# Designing a minibinder against an Actinomycetes carrier domain-containing protein

Target, a carrier domain-containing protein from Actinomycetes: MNERVSEPVSLRVSAEQAEADIADVLFAEVADLDGQADLRDQGMDSVRVMELVERWRSAGVENLDYPALAEDQRLTRWLAVLAELQSPTDGADVPTG

Starting minibinder: SSPAQRRRKFRLFRKAVKISAKLRKVAKNPDSGPEDYDEVLADFKKLKKEVEEAVKDDPDDRQLKGLAEEIKSYMDKVRDGRGAAKRRRLAQ

Backbone model:
Amino acid sequence: MNERVSEPVSLRVSAEQAEADIADVLFAEVADLDGQADLRDQGMDSVRVMELVERWRSAGVENLDYPALAEDQRLTRWLAVLAELQSPTDGADVPTG
Amino acid sequence: SSPAQRRRKFRLFRKAVKISAKLRKVAKNPDSGPEDYDEVLADFKKLKKEVEEAVKDDPDDRQLKGLAEEIKSYMDKVRDGRGAAKRRRLAQ
Repeated sequence: MNERVSEPVSLRVSAEQAEADIADVLFAEVADLDGQADLRDQGMDSVRVMELVERWRSAGVENLDYPALAEDQRLTRWLAVLAELQSPTDGADVPTG
Repeated sequence: SSPAQRRRKFRLFRKAVKISAKLRKVAKNPDSGPEDYDEVLADFKKLKKEVEEAVKDDPDDRQLKGLAEEIKSYMDKVRDGRGAAKRRRLAQ
């Protein structure tokens, strides 16, 4: 088990980190994010989605792609997508960097 | 689309990401002036031209067409930021 401060035990990109990344690309604060609304109403666009895809793939979510985020751009949906992609499966590597 | 077309599309999106990040840095810096926004605008103008050429080569690609529209929107944001920076400088 790895005890690095920047890496959670089972998640490379925690929900808290994902919210911070989303707020950053939107030039917003986490408190200003509305989990119930479409992030496009807050300025999300394909460039910012692609930036997040690149960040989160680099952080270890290697199966993440643009369509997975683009199809439904609610904050709560994106957190669920990240959690699912980082979940252990039979015969899969532990989601790490 | 062909593998070469897909690779070019990826590069164009990466360029857009880098210029968008540059805009965020300029916008966050209280010392930024109109000249800093002009540099970002020039970067977007160059990218816009490249994306328009890519759209001509692959006119059915909705992602490329979307990127072209988003670059126009970014350029508007740059122009707004430039105006605000100019007003701040003049309001000494």

All structures here are computed, and every change in binding is a prediction rather than a measurement.

## 1. E70M

The template, meaning the best design so far, begins as the starting minibinder. Its E70, in helix 3, hydrogen-bonds to target S46 and the backbone of S46 and V47, but rests against the like-charged D45. What happens with methionine here?

The modelled interface deteriorates, and the mutant has no reliable bound position. Losing the hydrogen bonds probably costs this template more than it gains by shedding the repulsion.

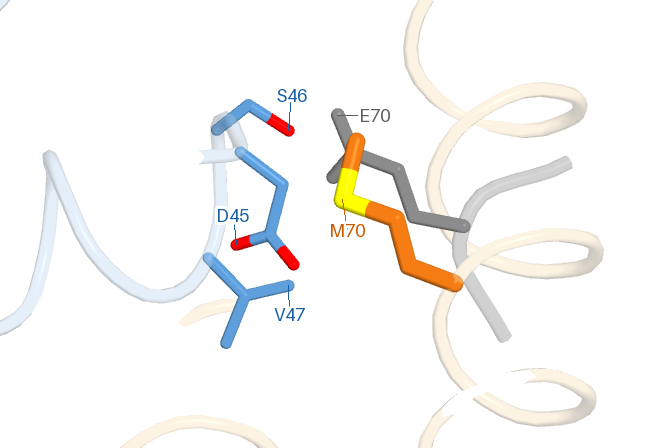
E70M beside target D45, S46 and V47, with the old side chain in gray, the new one in orange and target residues in blue. Each close-up shows one of several predicted models, with close polar atoms joined by dashes; the discussion ignores those that don't recur across predictions.

## 2. Y74N

Binder Y74, in helix 3, lies against target D45 and V47 and hydrogen-bonds to D45 and R48. How does asparagine compare?

It is expected to hurt, and the binder's placement becomes uncertain. Asparagine can form hydrogen bonds, but likely lacks the reach and broad packing surface of tyrosine.

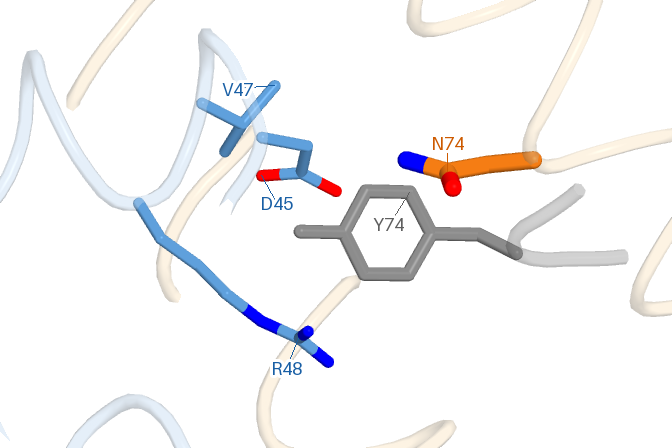
Y74N with target D45, V47 and R48.

## 3. F13Y

In helix 1, binder F13 sits against target S46 and M50. What does adding a hydroxyl to the ring do?

The modelled interface deteriorates, with no convincing docked arrangement. The hydroxyl may be hard to accommodate near the nonpolar side chain of M50.

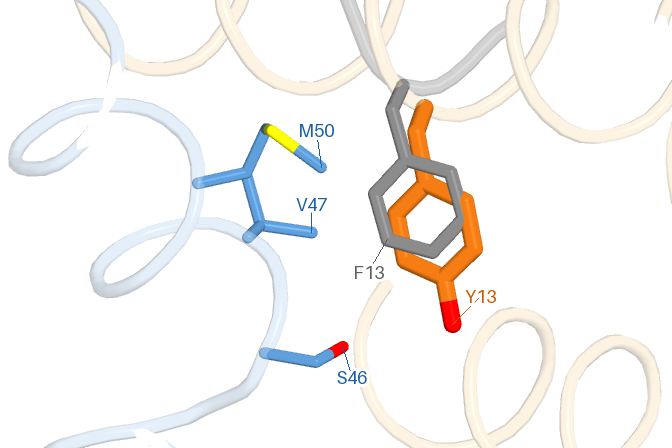
F13Y with target S46, V47 and M50.

## 4. E70L

Binder E70 still hydrogen-bonds to target S46 and V47 beside the acidic D45. How does leucine fare in its place?

Leucine is expected to hurt, and the complex cannot be modelled with confidence. Like methionine, it offers no substitute for hydrogen bonds that this template seems to need.

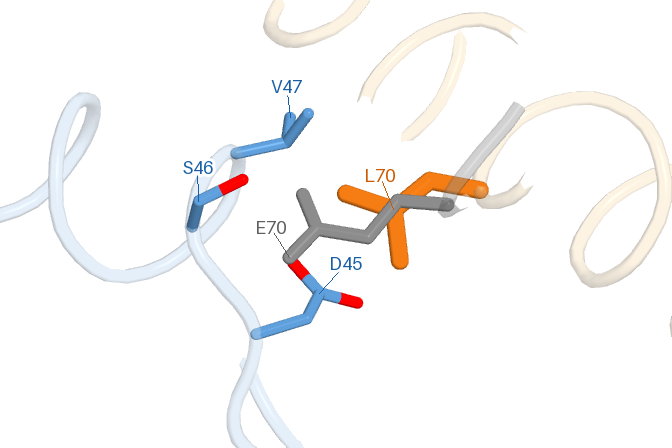
E70L with target D45, S46 and V47.

## 5. A27I

Binder A27, in helix 1, only grazes target F27. What follows from the larger isoleucine?

The modelled interface holds about level, so the template keeps alanine. I27 does pack against target F27, while binder F10 gains contact with target M50 and binder R24 with target D24. However, binder E70 loses its hydrogen bond to the target's V47 backbone, so gains and losses may cancel.

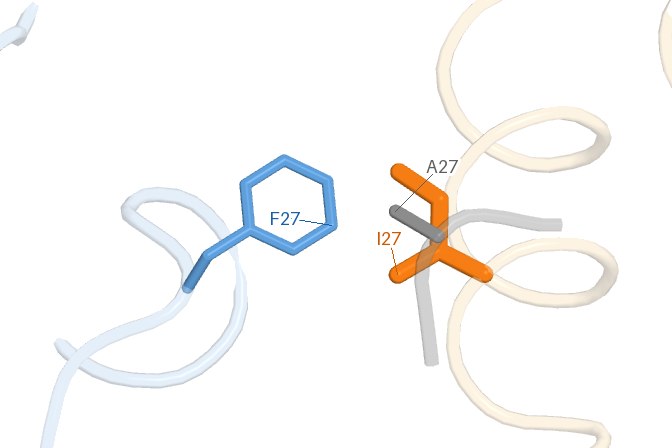
A27I with target F27.

## 6. R24K

Binder R24, in helix 1, touches target V25 and forms a salt bridge with E51, close to the positive R55. What if lysine supplies the charge?

The swap is expected to hurt, leaving the binding arrangement in doubt. Charge alone appears insufficient, perhaps because arginine's longer reach and flat guanidinium group matter here.

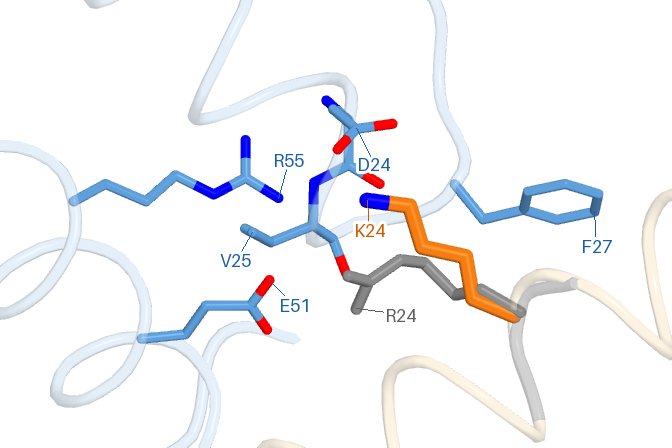
R24K, laid onto the template's pose, with target D24, V25, F27, E51 and R55.

## 7. K77Q

Binder K77, in helix 3, makes no lasting contact with the target. What is the effect of glutamine?

The modelled interface improves, and K77Q enters the template. Q77 only brushes target R48, which explains little by itself. Removing a positive charge near that arginine is a plausible reason.

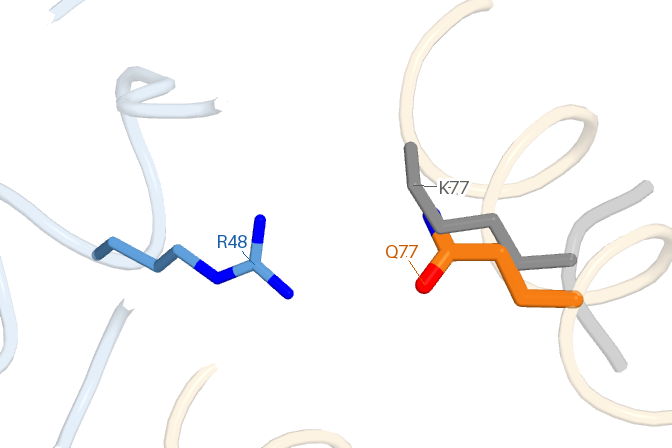
K77Q with target R48.

## 8. Y74E

In the updated template, binder Y74 hydrogen-bonds to target D45 and packs against D45 and V47. How does glutamate do here?

The modelled interface deteriorates sharply, and no trustworthy pose emerges. As with asparagine, the ring's packing is probably missed, and glutamate would also bring a negative charge toward D45.

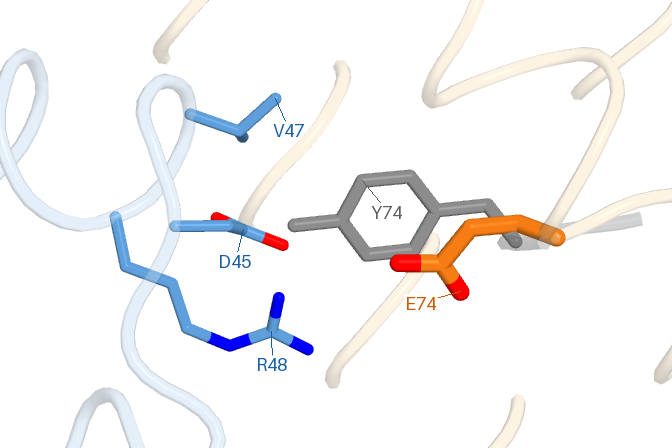
Y74E with target D45, V47 and R48.

## 9. S20L

Binder S20, in helix 1, makes only glancing contact with target V47. What does leucine change?

It is expected to help greatly, and the template becomes K77Q/S20L. L20 packs against target F27 and R48. Elsewhere, binder F13 gains contact with target V47, and binder Q77 hydrogen-bonds to target R48. Leucine likely fills space that serine left open, and its nonpolar side chain suits both an aromatic ring and the hydrocarbon stem of an arginine.

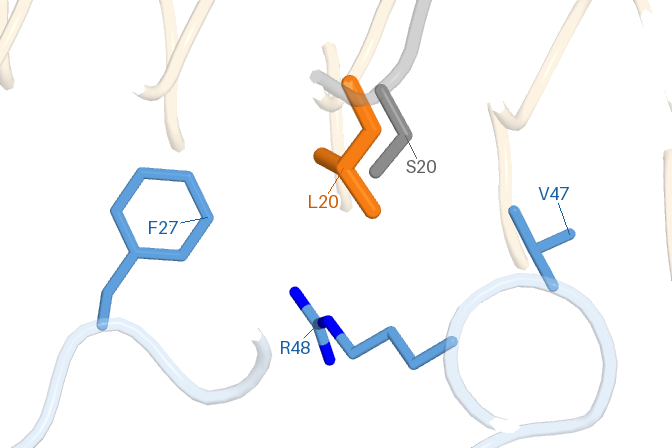
S20L with target F27, V47 and R48.

## 10. L23I

Binder L23, in helix 1, now leans on target F27. What happens with its isomer, isoleucine?

The modelled interface deteriorates badly. I23 keeps no steady hold on the target, and binder Q77 loses its hydrogen bond to target R48, although binder R24 picks up target V25. Isoleucine branches nearer the backbone, which probably puts its bulk in the wrong place to meet F27.

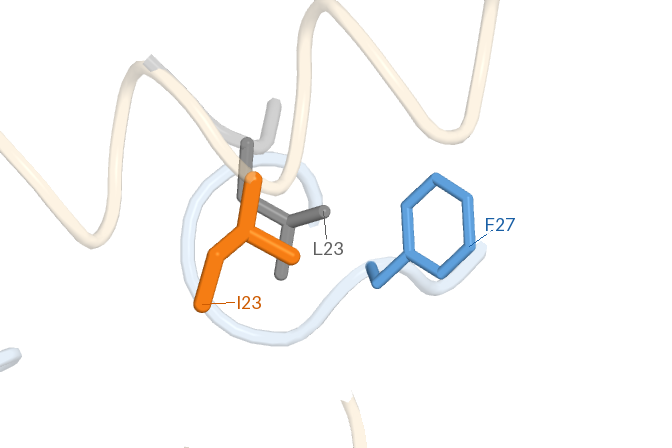
L23I with target F27.

## 11. V17S

Binder V17, in helix 1, nestles among target V47, M50 and E51. How does serine compare?

Serine is expected to hurt considerably, and the mutant cannot be placed reliably on the target. A small polar side chain presumably leaves this largely nonpolar spot underfilled.

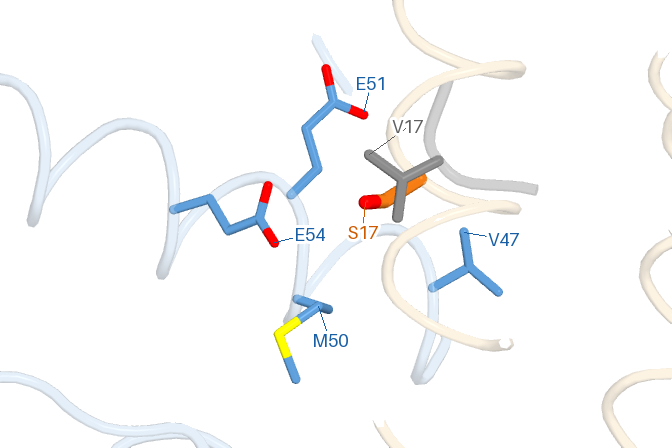
V17S with target V47, M50, E51 and E54.

## 12. V17L

With binder V17 still against target V47, M50 and E51, what does the larger leucine do?

Here the modelled interface deteriorates steeply. L17 keeps target M50 and E51 but loses V47, while binder R24 gains contact with target V25. Taken with serine, this suggests that the site needs valine's compact shape as well as its nonpolar character.

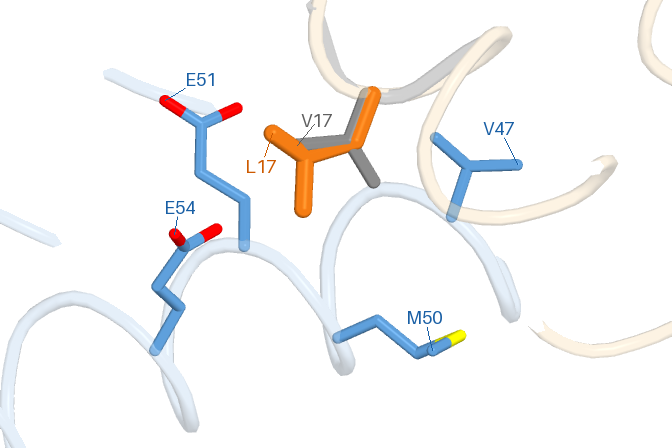
V17L with target V47, M50, E51 and E54.

## 13. A21T

Binder A21, in helix 1, lightly touches target E51. What comes of threonine?

The mutation is expected to hurt substantially, even though T21 hydrogen-bonds to E51 and binder F13 gains contact with target S46. These contacts do not explain the loss. Threonine's lower preference for helices, or crowding, could contribute.

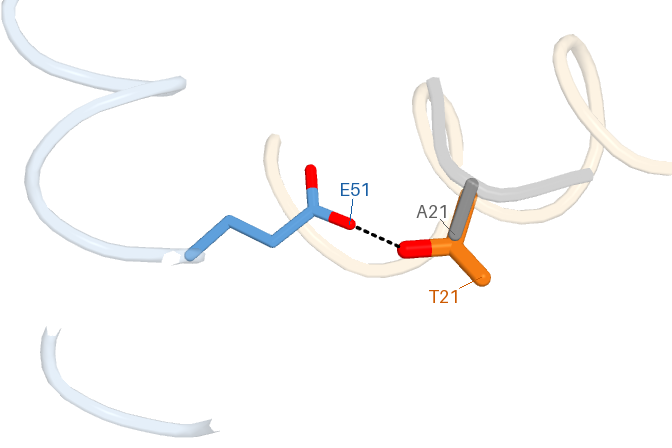
A21T with target E51.

## 14. E70M

In the K77Q/S20L template, binder E70 hydrogen-bonds to target S46 and sits against the like-charged D45, without its original bonds to the target's backbone. How does methionine fare in this setting?

The modelled interface improves, and the template becomes K77Q/S20L/E70M. M70 packs against target D45 and V47 with no charge repulsion. The same mutation was unfavorable in the starting design. Probably glutamate now has less to offer, and the added packing around binder L20 makes it dispensable.

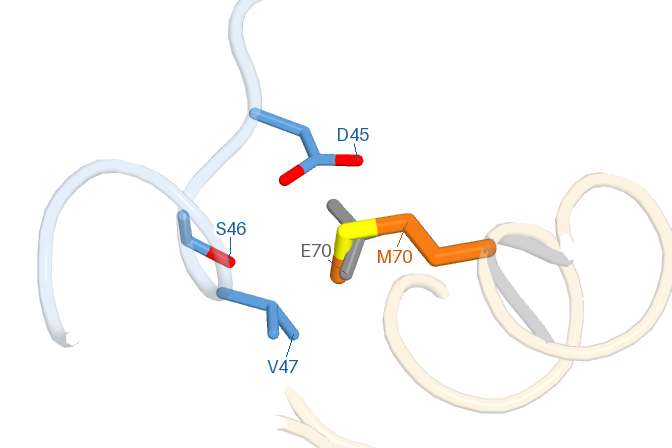
E70M with target D45, S46 and V47.

## 15. L67I

Binder L67, in helix 3, just reaches target V47. What is the effect of isoleucine?

A large deterioration of the modelled interface follows. I67 has no consistent target contact, and binder F13 trades target M50 for S46. That shift suggests leucine may help position its neighbors within the binder.

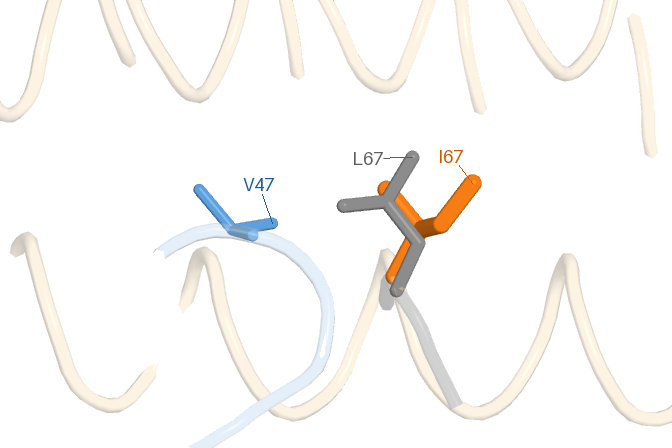
L67I with target V47.

## 16. V17S

Binder V17 still contacts target V47, M50 and E51. What does serine do now that the template carries M70?

Again it is expected to hurt a great deal. S17 merely skims target V47 and E51 and no longer reaches M50, supporting the idea that valine's snug packing is needed in either template.

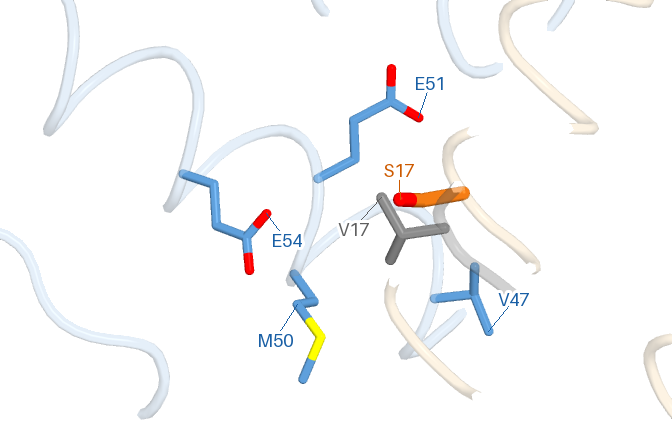
V17S with target V47, M50, E51 and E54.

## 17. L67Q

Binder L67 remains in faint contact with target V47. What if it becomes the polar glutamine?

The modelled interface deteriorates markedly, with no dependable docking position. Losing so slight a contact hardly accounts for this, and a disturbance of the binder's own packing is one possibility.

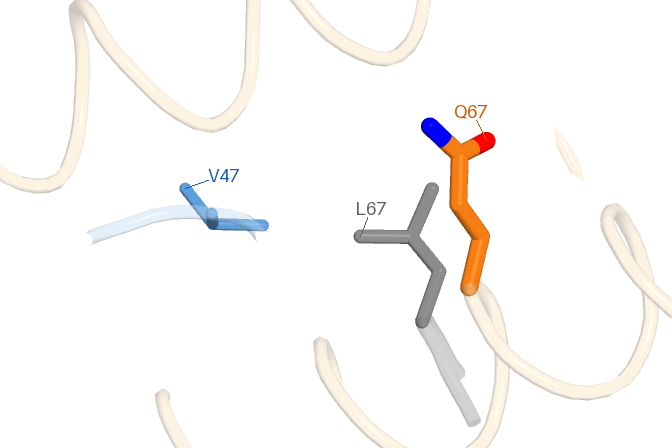
L67Q with target V47.

## 18. A16M

Binder A16, in helix 1, lies against target V47. How does the longer methionine compare?

It is expected to hurt severely, and the binder no longer settles into a clear position. Since alanine already reaches V47, there is probably little room for more.

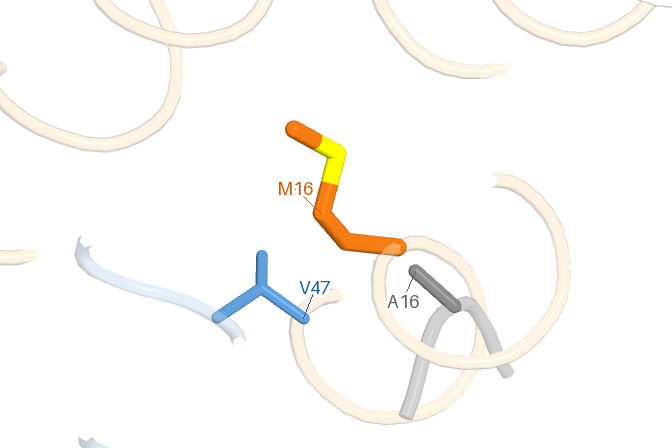
A16M with target V47.

## 19. L67E

What happens when binder L67, at the edge of target V47, becomes the charged glutamate?

The modelled interface deteriorates, and E67 makes no persistent target contact. All the replacements here point to a preference for leucine, though the contacts do not explain why glutamate costs less than isoleucine or glutamine.

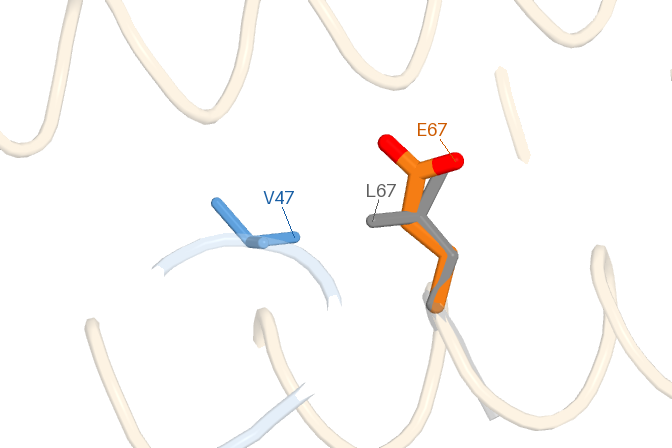
L67E with target V47.

## The resulting design

The best design overall is S20L/E70M/K77Q. Its modelled interface is confidently predicted and much improved over the start.

Its sequence is: SSPAQRRRKFRLFRKAVKILAKLRKVAKNPDSGPEDYDEVLADFKKLKKEVEEAVKDDPDDRQLKGLAEMIKSYMDQVRDGRGAAKRRRLAQ

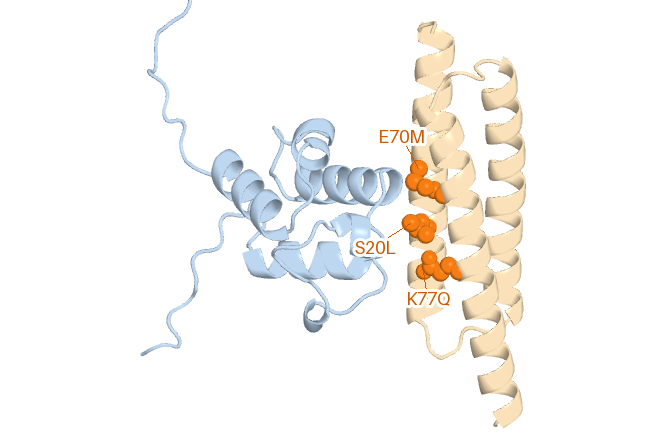
The whole final complex, with the target in pale blue, the binder in pale orange and the side chains that differ from the start as orange spheres.

## What this target wants from a binder

The predictions favor closely fitted nonpolar side chains over target V47 and M50. Binder helix 1 provides them through phenylalanine at 10 and 13, a small alanine at 16 and a compact valine at 17. Further along, leucines at 20 and 23 cover target F27 together with binder A27, and L20 also reaches target R48. Filling position 20 gives the largest predicted gain.

Around this patch, the models pair positive binder residues with the target's acids: R14 with E54, R24 with D24 and E51, and K28 with D24. Of these, only position 24 is tested, and it favors arginine over lysine.

On binder helix 3, the predictions favor tyrosine at 74 to pack against target D45 and V47 and hydrogen-bond to D45. Methionine at 70 suits the same patch, but is expected to help only in the template carrying L20 and Q77. Glutamine is preferred to lysine at 77, near target R48, and leucine is preferred at 67, although neither makes much direct contact.

The predictions argue against a hydroxyl on binder F13, a long side chain at 16, serine or leucine at 17, threonine at 21, isoleucine at 23, asparagine or glutamate at 74, and isoleucine or polar residues at 67. Even conservative swaps can be costly in these models, so they favor matching each site's shape over simply adding bulk or hydrogen bonds.